Interviewer: The target is a DUF3010 family protein from an uncultured Treponema species.

Target sequence: MHIGIEVKKQEIIIVSSNAIKNDLIPGYSVKLSLDNDEISECIDFKKSLKMLFEEKQVSQISLIVGNSDSSKIRIIIEYLIQEVSYQLNILINTYSSTAIKKLKDKFAKENKVDFSDYCSRFNLKKYQENAFLVTWRYGK

Starting minibinder sequence: QRLLSEEDRDLMLRAIHARYVYYRYLDGSAIGKEAKKYVLRVIRGSRKFQQTQSDESRAELRAAVTDFEAWIEEQARKAQ

Predicted structure:
Amino acid sequence: MHIGIEVKKQEIIIVSSNAIKNDLIPGYSVKLSLDNDEISECIDFKKSLKMLFEEKQVSQISLIVGNSDSSKIRIIIEYLIQEVSYQLNILINTYSSTAIKKLKDKFAKENKVDFSDYCSRFNLKKYQENAFLVTWRYGK
Amino acid sequence: QRLLSEEDRDLMLRAIHARYVYYRYLDGSAIGKEAKKYVLRVIRGSRKFQQTQSDESRAELRAAVTDFEAWIEEQARKAQ
Repeated sequence: MHIGIEVKKQEIIIVSSNAIKNDLIPGYSVKLSLDNDEISECIDFKKSLKMLFEEKQVSQISLIVGNSDSSKIRIIIEYLIQEVSYQLNILINTYSSTAIKKLKDKFAKENKVDFSDYCSRFNLKKYQENAFLVTWRYGK
Repeated sequence: QRLLSEEDRDLMLRAIHARYVYYRYLDGSAIGKEAKKYVLRVIRGSRKFQQTQSDESRAELRAAVTDFEAWIEEQARKAQ
């Protein structure tokens, strides 16, 4: 199972995807949050990630990361996700916000449809779109 | 799509843990300015290693992580 993850403030937005005959199809969506950066909260957040990744049999992660100016809690969330992925031996790739814009443009050229319009076919919400997009195999 | 070796995963986990220690405990502390010098080296090394996976980038990352871990241990000893 391939999932895309976007970090928004103290939440992560997770969207799964499948490729059926090279068509990108969304699956489930989950939100998780890290309420604060206390150690017990970080431990619980990692437990939730491990349970989710194991239950859903996640084999690949595409993670959108912020730049060096990102908030402290966003940076912590990004590293907790990466830590869990390495602990579970899950393939993880990271993408910058700039890569998201380029990926949207490439999607539109290859599929002759705006990505947001494509997402509307599946009733995806705006906040889910970037997480879904990064599961598309850009550059492969 | 290539998974990291077990040894390279362990190195990345050490790098991630070191960066977490910085942001959780050291940033904004009395020793945070010095700690920032070490963590920036780990951040740059991690990115370079993930992008290239070369022997040179692995060695640079290992050195960055090892140096920061040693510095943290020295700070802990001084605080006792």

Designer: Every structure and outcome here is a computed prediction, with no measured affinity behind it.

Interviewer: The first mutant is p.Met12Tyr, in the binder's first helix. What does the methionine touch?

Designer: The starting design, our template for comparison, has no reliable placement on the target, so I can't say. The substitution is computed to be unfavorable. The mutant's placement is just as uncertain, leaving no contacts to explain why.

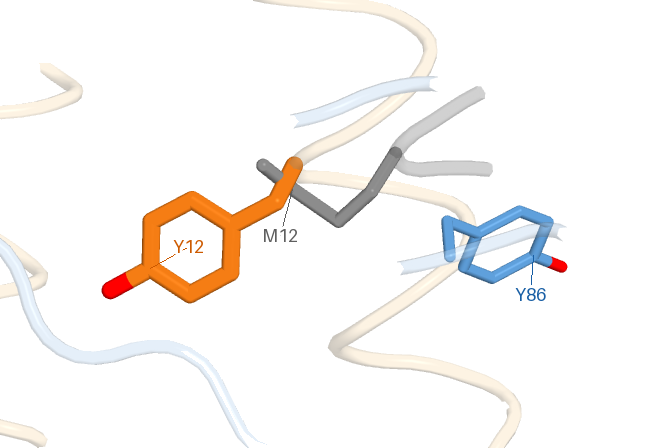
Binder p.Met12Tyr near target Tyr86, with the old side chain gray, the new one orange and target residues blue. In every panel, a dashed line is a polar contact in that particular model; the description keeps to bonds found in a majority of the models.

Interviewer: What about p.Arg9Glu, in the same helix?

Designer: Arg9 has no known partners in this template. The mutant is less likely to bind, by the model. It reverses a charge, but without a dependable pose I can't tie that to any target residue.

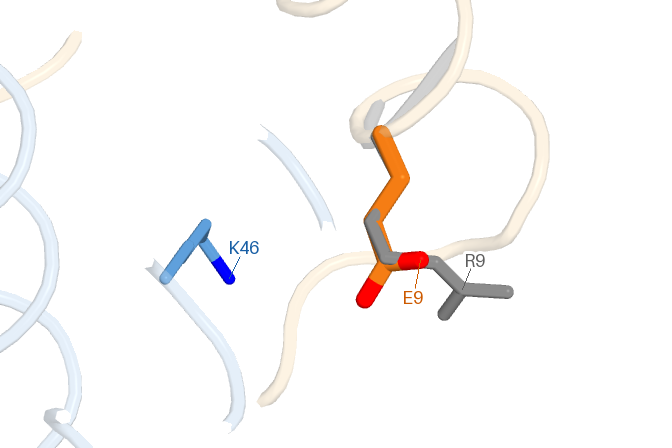
Binder p.Arg9Glu with target Lys46, the old binder overlaid on the new pose.

Interviewer: And p.Leu13Phe, a little further along?

Designer: Leucine's contacts are also unknown. With the larger, aromatic side chain we expect a weaker binder, and the complex remains unresolved.

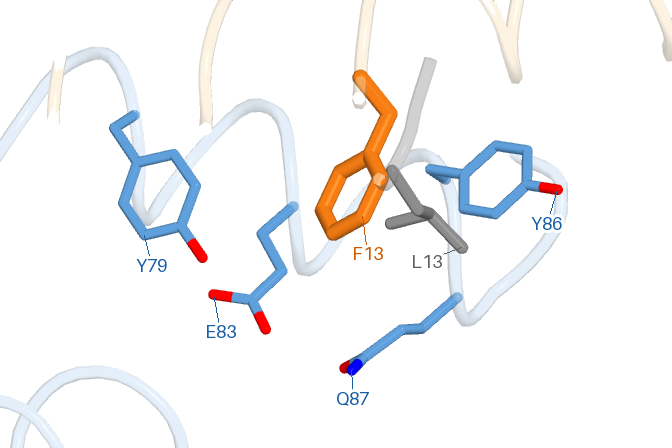
Binder p.Leu13Phe with target Tyr79, Glu83, Tyr86 and Gln87.

Interviewer: How does p.Met12Phe fare?

Designer: It replaces the same unplaced methionine and is computed to be unfavorable. No trustworthy pose emerges, but since phenylalanine lacks tyrosine's hydroxyl, that group alone probably doesn't explain the earlier result.

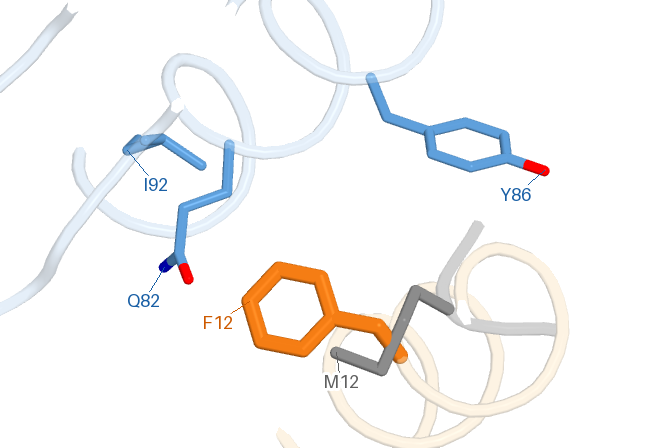
Binder p.Met12Phe with target Gln82, Tyr86 and Ile92.

Interviewer: Then p.Met12Leu?

Designer: This swaps methionine's flexible chain for a branched one of similar size. By the model, binding is less likely, and the placement stays uncertain. Methionine's unbranched shape may matter, since both rings and a branch fall short.

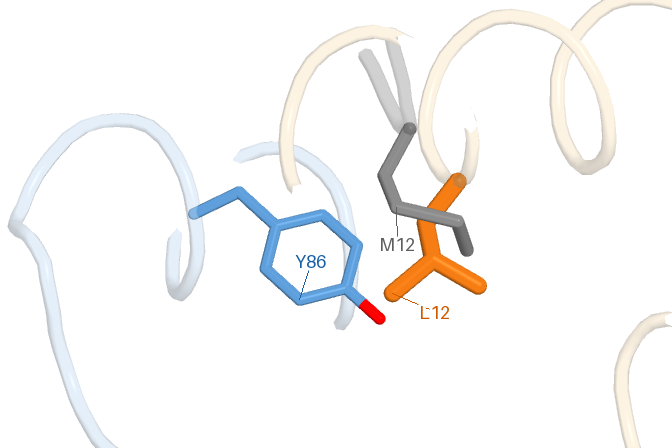
Binder p.Met12Leu beside target Tyr86.

Interviewer: What happens with p.Leu3Glu, in the binder's opening loop?

Designer: I can't assign Leu3 any partners in this template. The mutant is expected to be a weaker binder. Trading a hydrophobic group for a charge could cost some packing, though no reliable structure shows that.

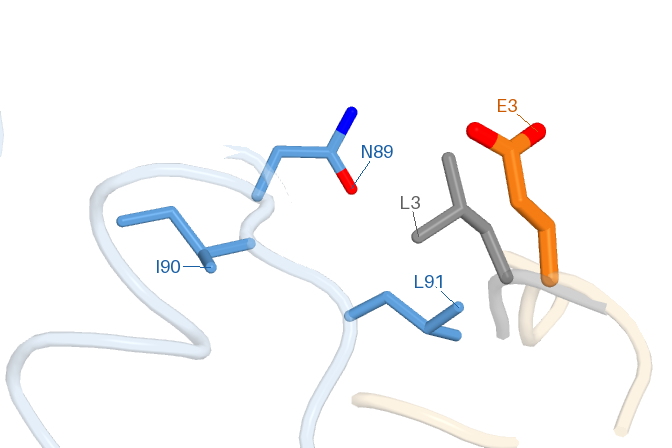
Binder p.Leu3Glu with target Asn89, Ile90 and Leu91.

Interviewer: And p.Gln1His, at the tip of that loop?

Designer: Gln1's surroundings are equally unclear. The substitution is computed to be roughly neutral and leaves the pose unsettled, so the starting design remains the template.

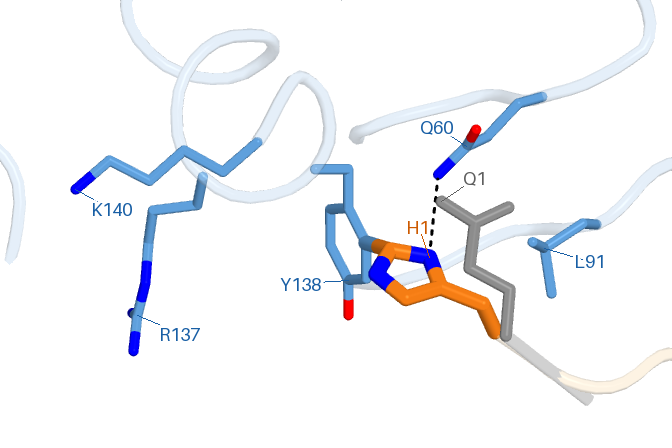
Binder p.Gln1His with target Gln60, Leu91, Arg137, Tyr138 and Lys140.

Interviewer: Back in the first helix, what does p.Leu13Ile do?

Designer: It exchanges leucine, whose partners are unknown, for its isomer. This mutant is more likely to bind, by the model, and becomes the template. There is now a credible pose, with Ile13 resting against the target's helical residues Tyr86 and Gln87. Since phenylalanine fares poorly here, I infer that a compact side chain branching near the backbone fits that surface better.

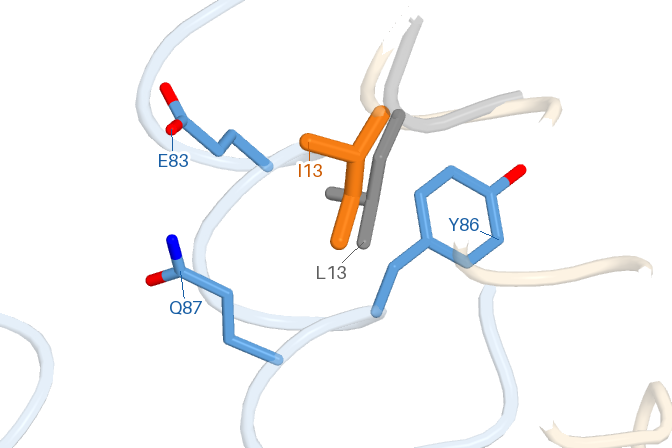
Binder p.Leu13Ile with target Glu83, Tyr86 and Gln87.

Interviewer: How does p.Met12Phe behave on this template?

Designer: Here Met12 lies against target Tyr86. The substitution is computed to be strongly unfavorable, and the binder loses its defined placement. Methionine can probably mold itself to that ring in a way the stiffer or branched replacements cannot.

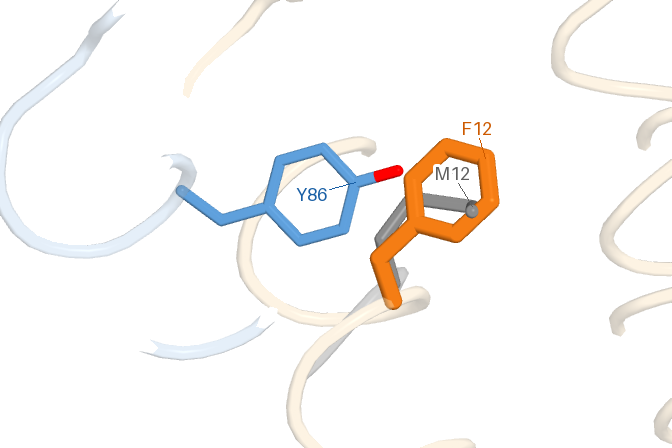
Binder p.Met12Phe on the Ile13 template, beside target Tyr86.

Interviewer: Next is p.Tyr20Ala. What does that tyrosine touch?

Designer: It sits further along the first helix, against target Ile76. We expect a much weaker binder from the alanine mutant. Its pose is no longer dependable, suggesting that a methyl group leaves too much of the ring's space empty.

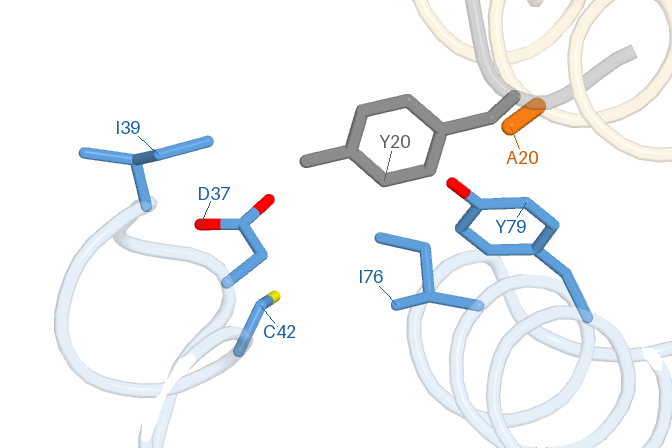
Binder p.Tyr20Ala with target Asp37, Ile39, Cys42, Ile76 and Tyr79.

Interviewer: And p.Tyr23Ile, one helical turn on?

Designer: Tyr23 leans on target Ile75 and Tyr79. The substitution is computed to be strongly favorable, giving us a new template. Ile23 keeps those partners, but its neighbors rearrange. Binder Tyr20 leaves Ile76, settles against target Leu80, and hydrogen-bonds to the Leu80 backbone and to Glu83. Meanwhile, binder His17 stops packing against Glu83, and binder Arg24 loses its salt bridge to target Glu38. The smaller side chain may let the helix seat differently, putting Tyr20's hydroxyl to good use.

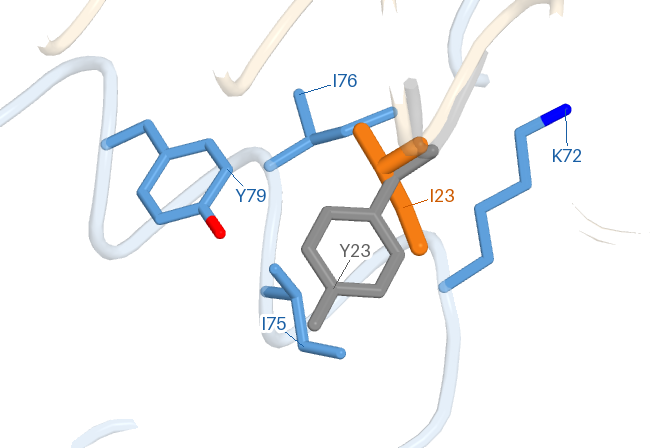
Binder p.Tyr23Ile with target Lys72, Ile75, Ile76 and Tyr79.

Interviewer: What about p.Tyr20Arg?

Designer: Besides those hydrogen bonds, Tyr20 now has packing contacts with target Tyr79 and Leu80. The mutant is less likely to bind, by the model. Arg20 still meets Tyr79 and forms a salt bridge with Glu83, but it loses Leu80 and brings its positive charge close to target Lys46. Repulsion and lost contacts plausibly outweigh the salt bridge.

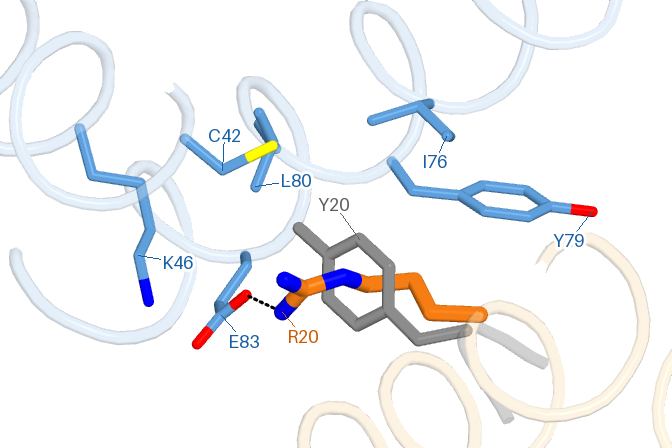
Binder p.Tyr20Arg with target Lys46, Tyr79, Leu80 and Glu83.

Interviewer: In the binder's second helix, how does p.Gln50Glu do?

Designer: Gln50 hydrogen-bonds to target Tyr86. Predicted binding is essentially unchanged, and the template keeps glutamine. Glu50 makes the bond too, probably because either side chain can accept it from the tyrosine hydroxyl.

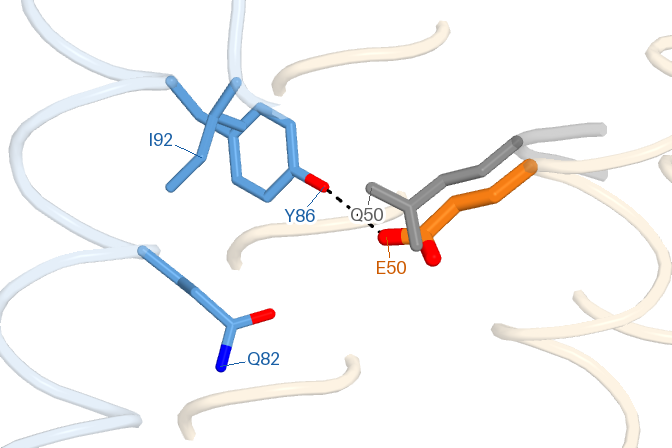
Binder p.Gln50Glu with target Gln82, Tyr86 and Ile92.

Interviewer: Now p.Arg9Phe. What is the arginine doing in this template?

Designer: It lies along target Tyr86 and the loop residue Asn89, hydrogen-bonding to Asn89 and to the backbone of Tyr86. The mutant is expected to be a far weaker binder. No reliable pose survives, perhaps because a phenyl ring cannot supply those hydrogen bonds.

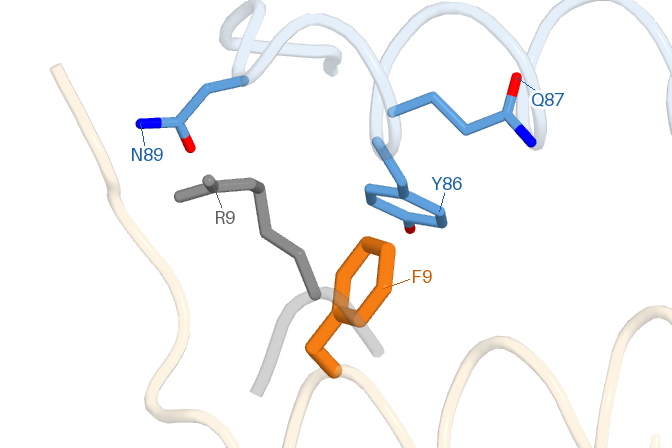
Binder p.Arg9Phe with target Tyr86, Gln87 and Asn89.

Interviewer: And p.Arg9Tyr?

Designer: It replaces the same contacts with Tyr86 and Asn89, and is computed to be highly unfavorable. The placement again becomes uncertain. A hydroxyl on a rigid ring seems a poor stand-in for arginine's flexible chain and guanidinium tip.

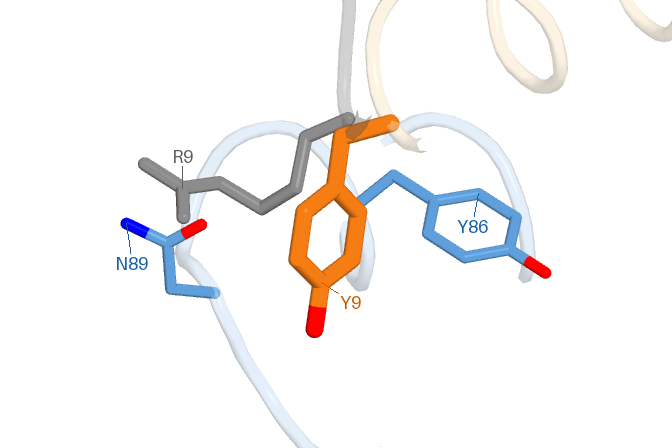
Binder p.Arg9Tyr with target Tyr86 and Asn89.

Interviewer: What does p.His17Gln change?

Designer: His17, in the first helix, hydrogen-bonds to target Glu83. The mutant is about as likely to bind, by the model, so histidine stays. Gln17 only grazes Glu83, and binder Arg19 loses a hydrogen bond to target Tyr79. Neither bond appears essential.

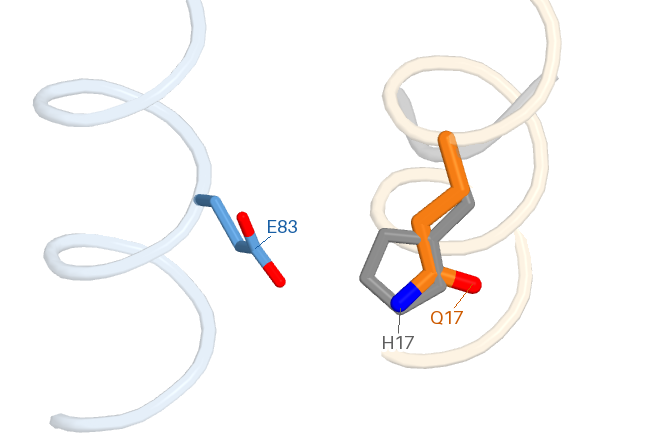
Binder p.His17Gln beside target Glu83.

Interviewer: How about p.Arg9His?

Designer: Again, the arginine being replaced holds target Tyr86 and Asn89. We expect a much weaker binder, and the model cannot place it with confidence. Histidine can donate hydrogen bonds, but is shorter and usually uncharged. Taken with glutamate and the other rings, this suggests the site wants arginine's combination of reach and donor groups.

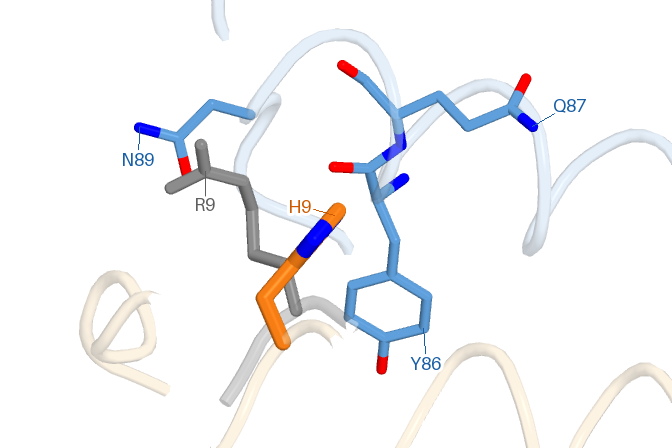
Binder p.Arg9His with target Tyr86, Gln87 and Asn89.

Interviewer: And p.Arg24Tyr, in the first helix?

Designer: Arg24 hydrogen-bonds to the backbone of Asp37, in a target loop. The substitution is computed to be favorable and is carried forward. Tyr24 retains that bond while nestling against target Asp37, Ile39 and Ile76. Binder Tyr20 gains packing with Glu83, binder Ile23 exchanges Ile75 for Lys72, and binder Arg19 loses its hydrogen bond to Tyr79. The likely benefit is a ring that covers hydrophobic surface without giving up the backbone bond.

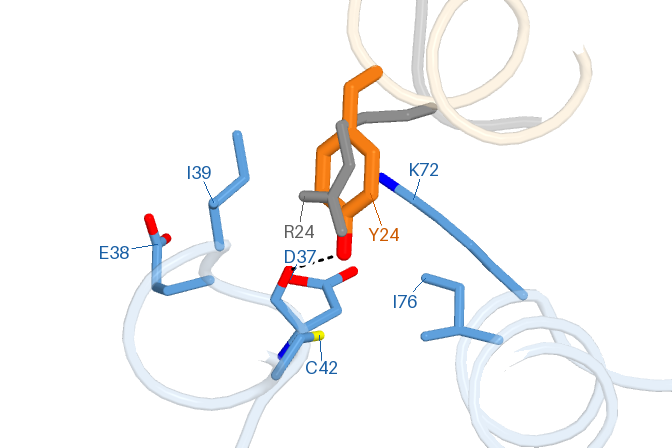
Binder p.Arg24Tyr with target Asp37, Glu38, Ile39, Lys72 and Ile76.

Interviewer: Which design comes out best overall?

Designer: The one carrying p.Leu13Ile+p.Tyr23Ile+p.Arg24Tyr. It is expected to be a far stronger binder than the starting design, and its interface is predicted with confidence.

Final sequence: QRLLSEEDRDLMIRAIHARYVYIYYLDGSAIGKEAKKYVLRVIRGSRKFQQTQSDESRAELRAAVTDFEAWIEEQARKAQ

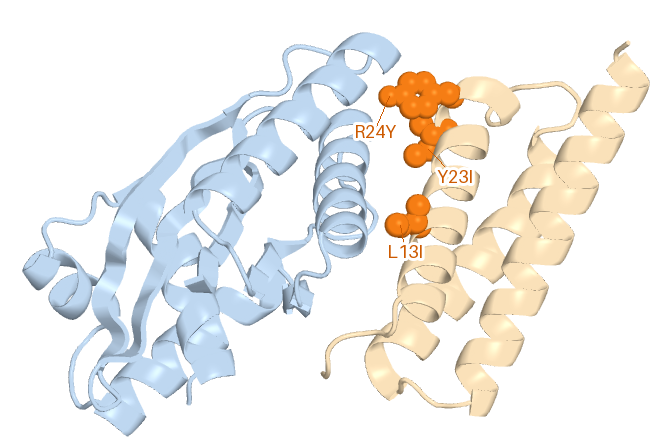
The whole final complex, with the target pale blue, the binder pale orange and side chains that differ from the start as orange spheres.

Interviewer: So what does this target want from a binder?

Designer: The predictions favor a helix laid along the target's helical surface from Lys72 to Gln87. Around target Tyr86, they favor arginine at binder position 9 for hydrogen bonds, flexible methionine at 12 and compact isoleucine at 13. Binder Leu4 and Ile16 also touch that tyrosine, though neither is varied, and Leu3 lies against target Asn89, Ile90 and Leu91.

Further along, they favor tyrosine at binder position 20, where it packs and hydrogen-bonds around target Leu80 and Glu83, and isoleucine at 23, against Ile76 and Tyr79. Tyrosine at 24 links the Asp37 backbone with the hydrophobic Ile39 and Ile76. Binder positions 1, 17 and 50 tolerate the polar swaps tried.

The predictions argue against rings at binder positions 9, 12 and 13, leucine at 12, and glutamate at 3 or 9. At 20, they disfavor both shrinking to alanine and placing arginine's positive charge near target Lys46.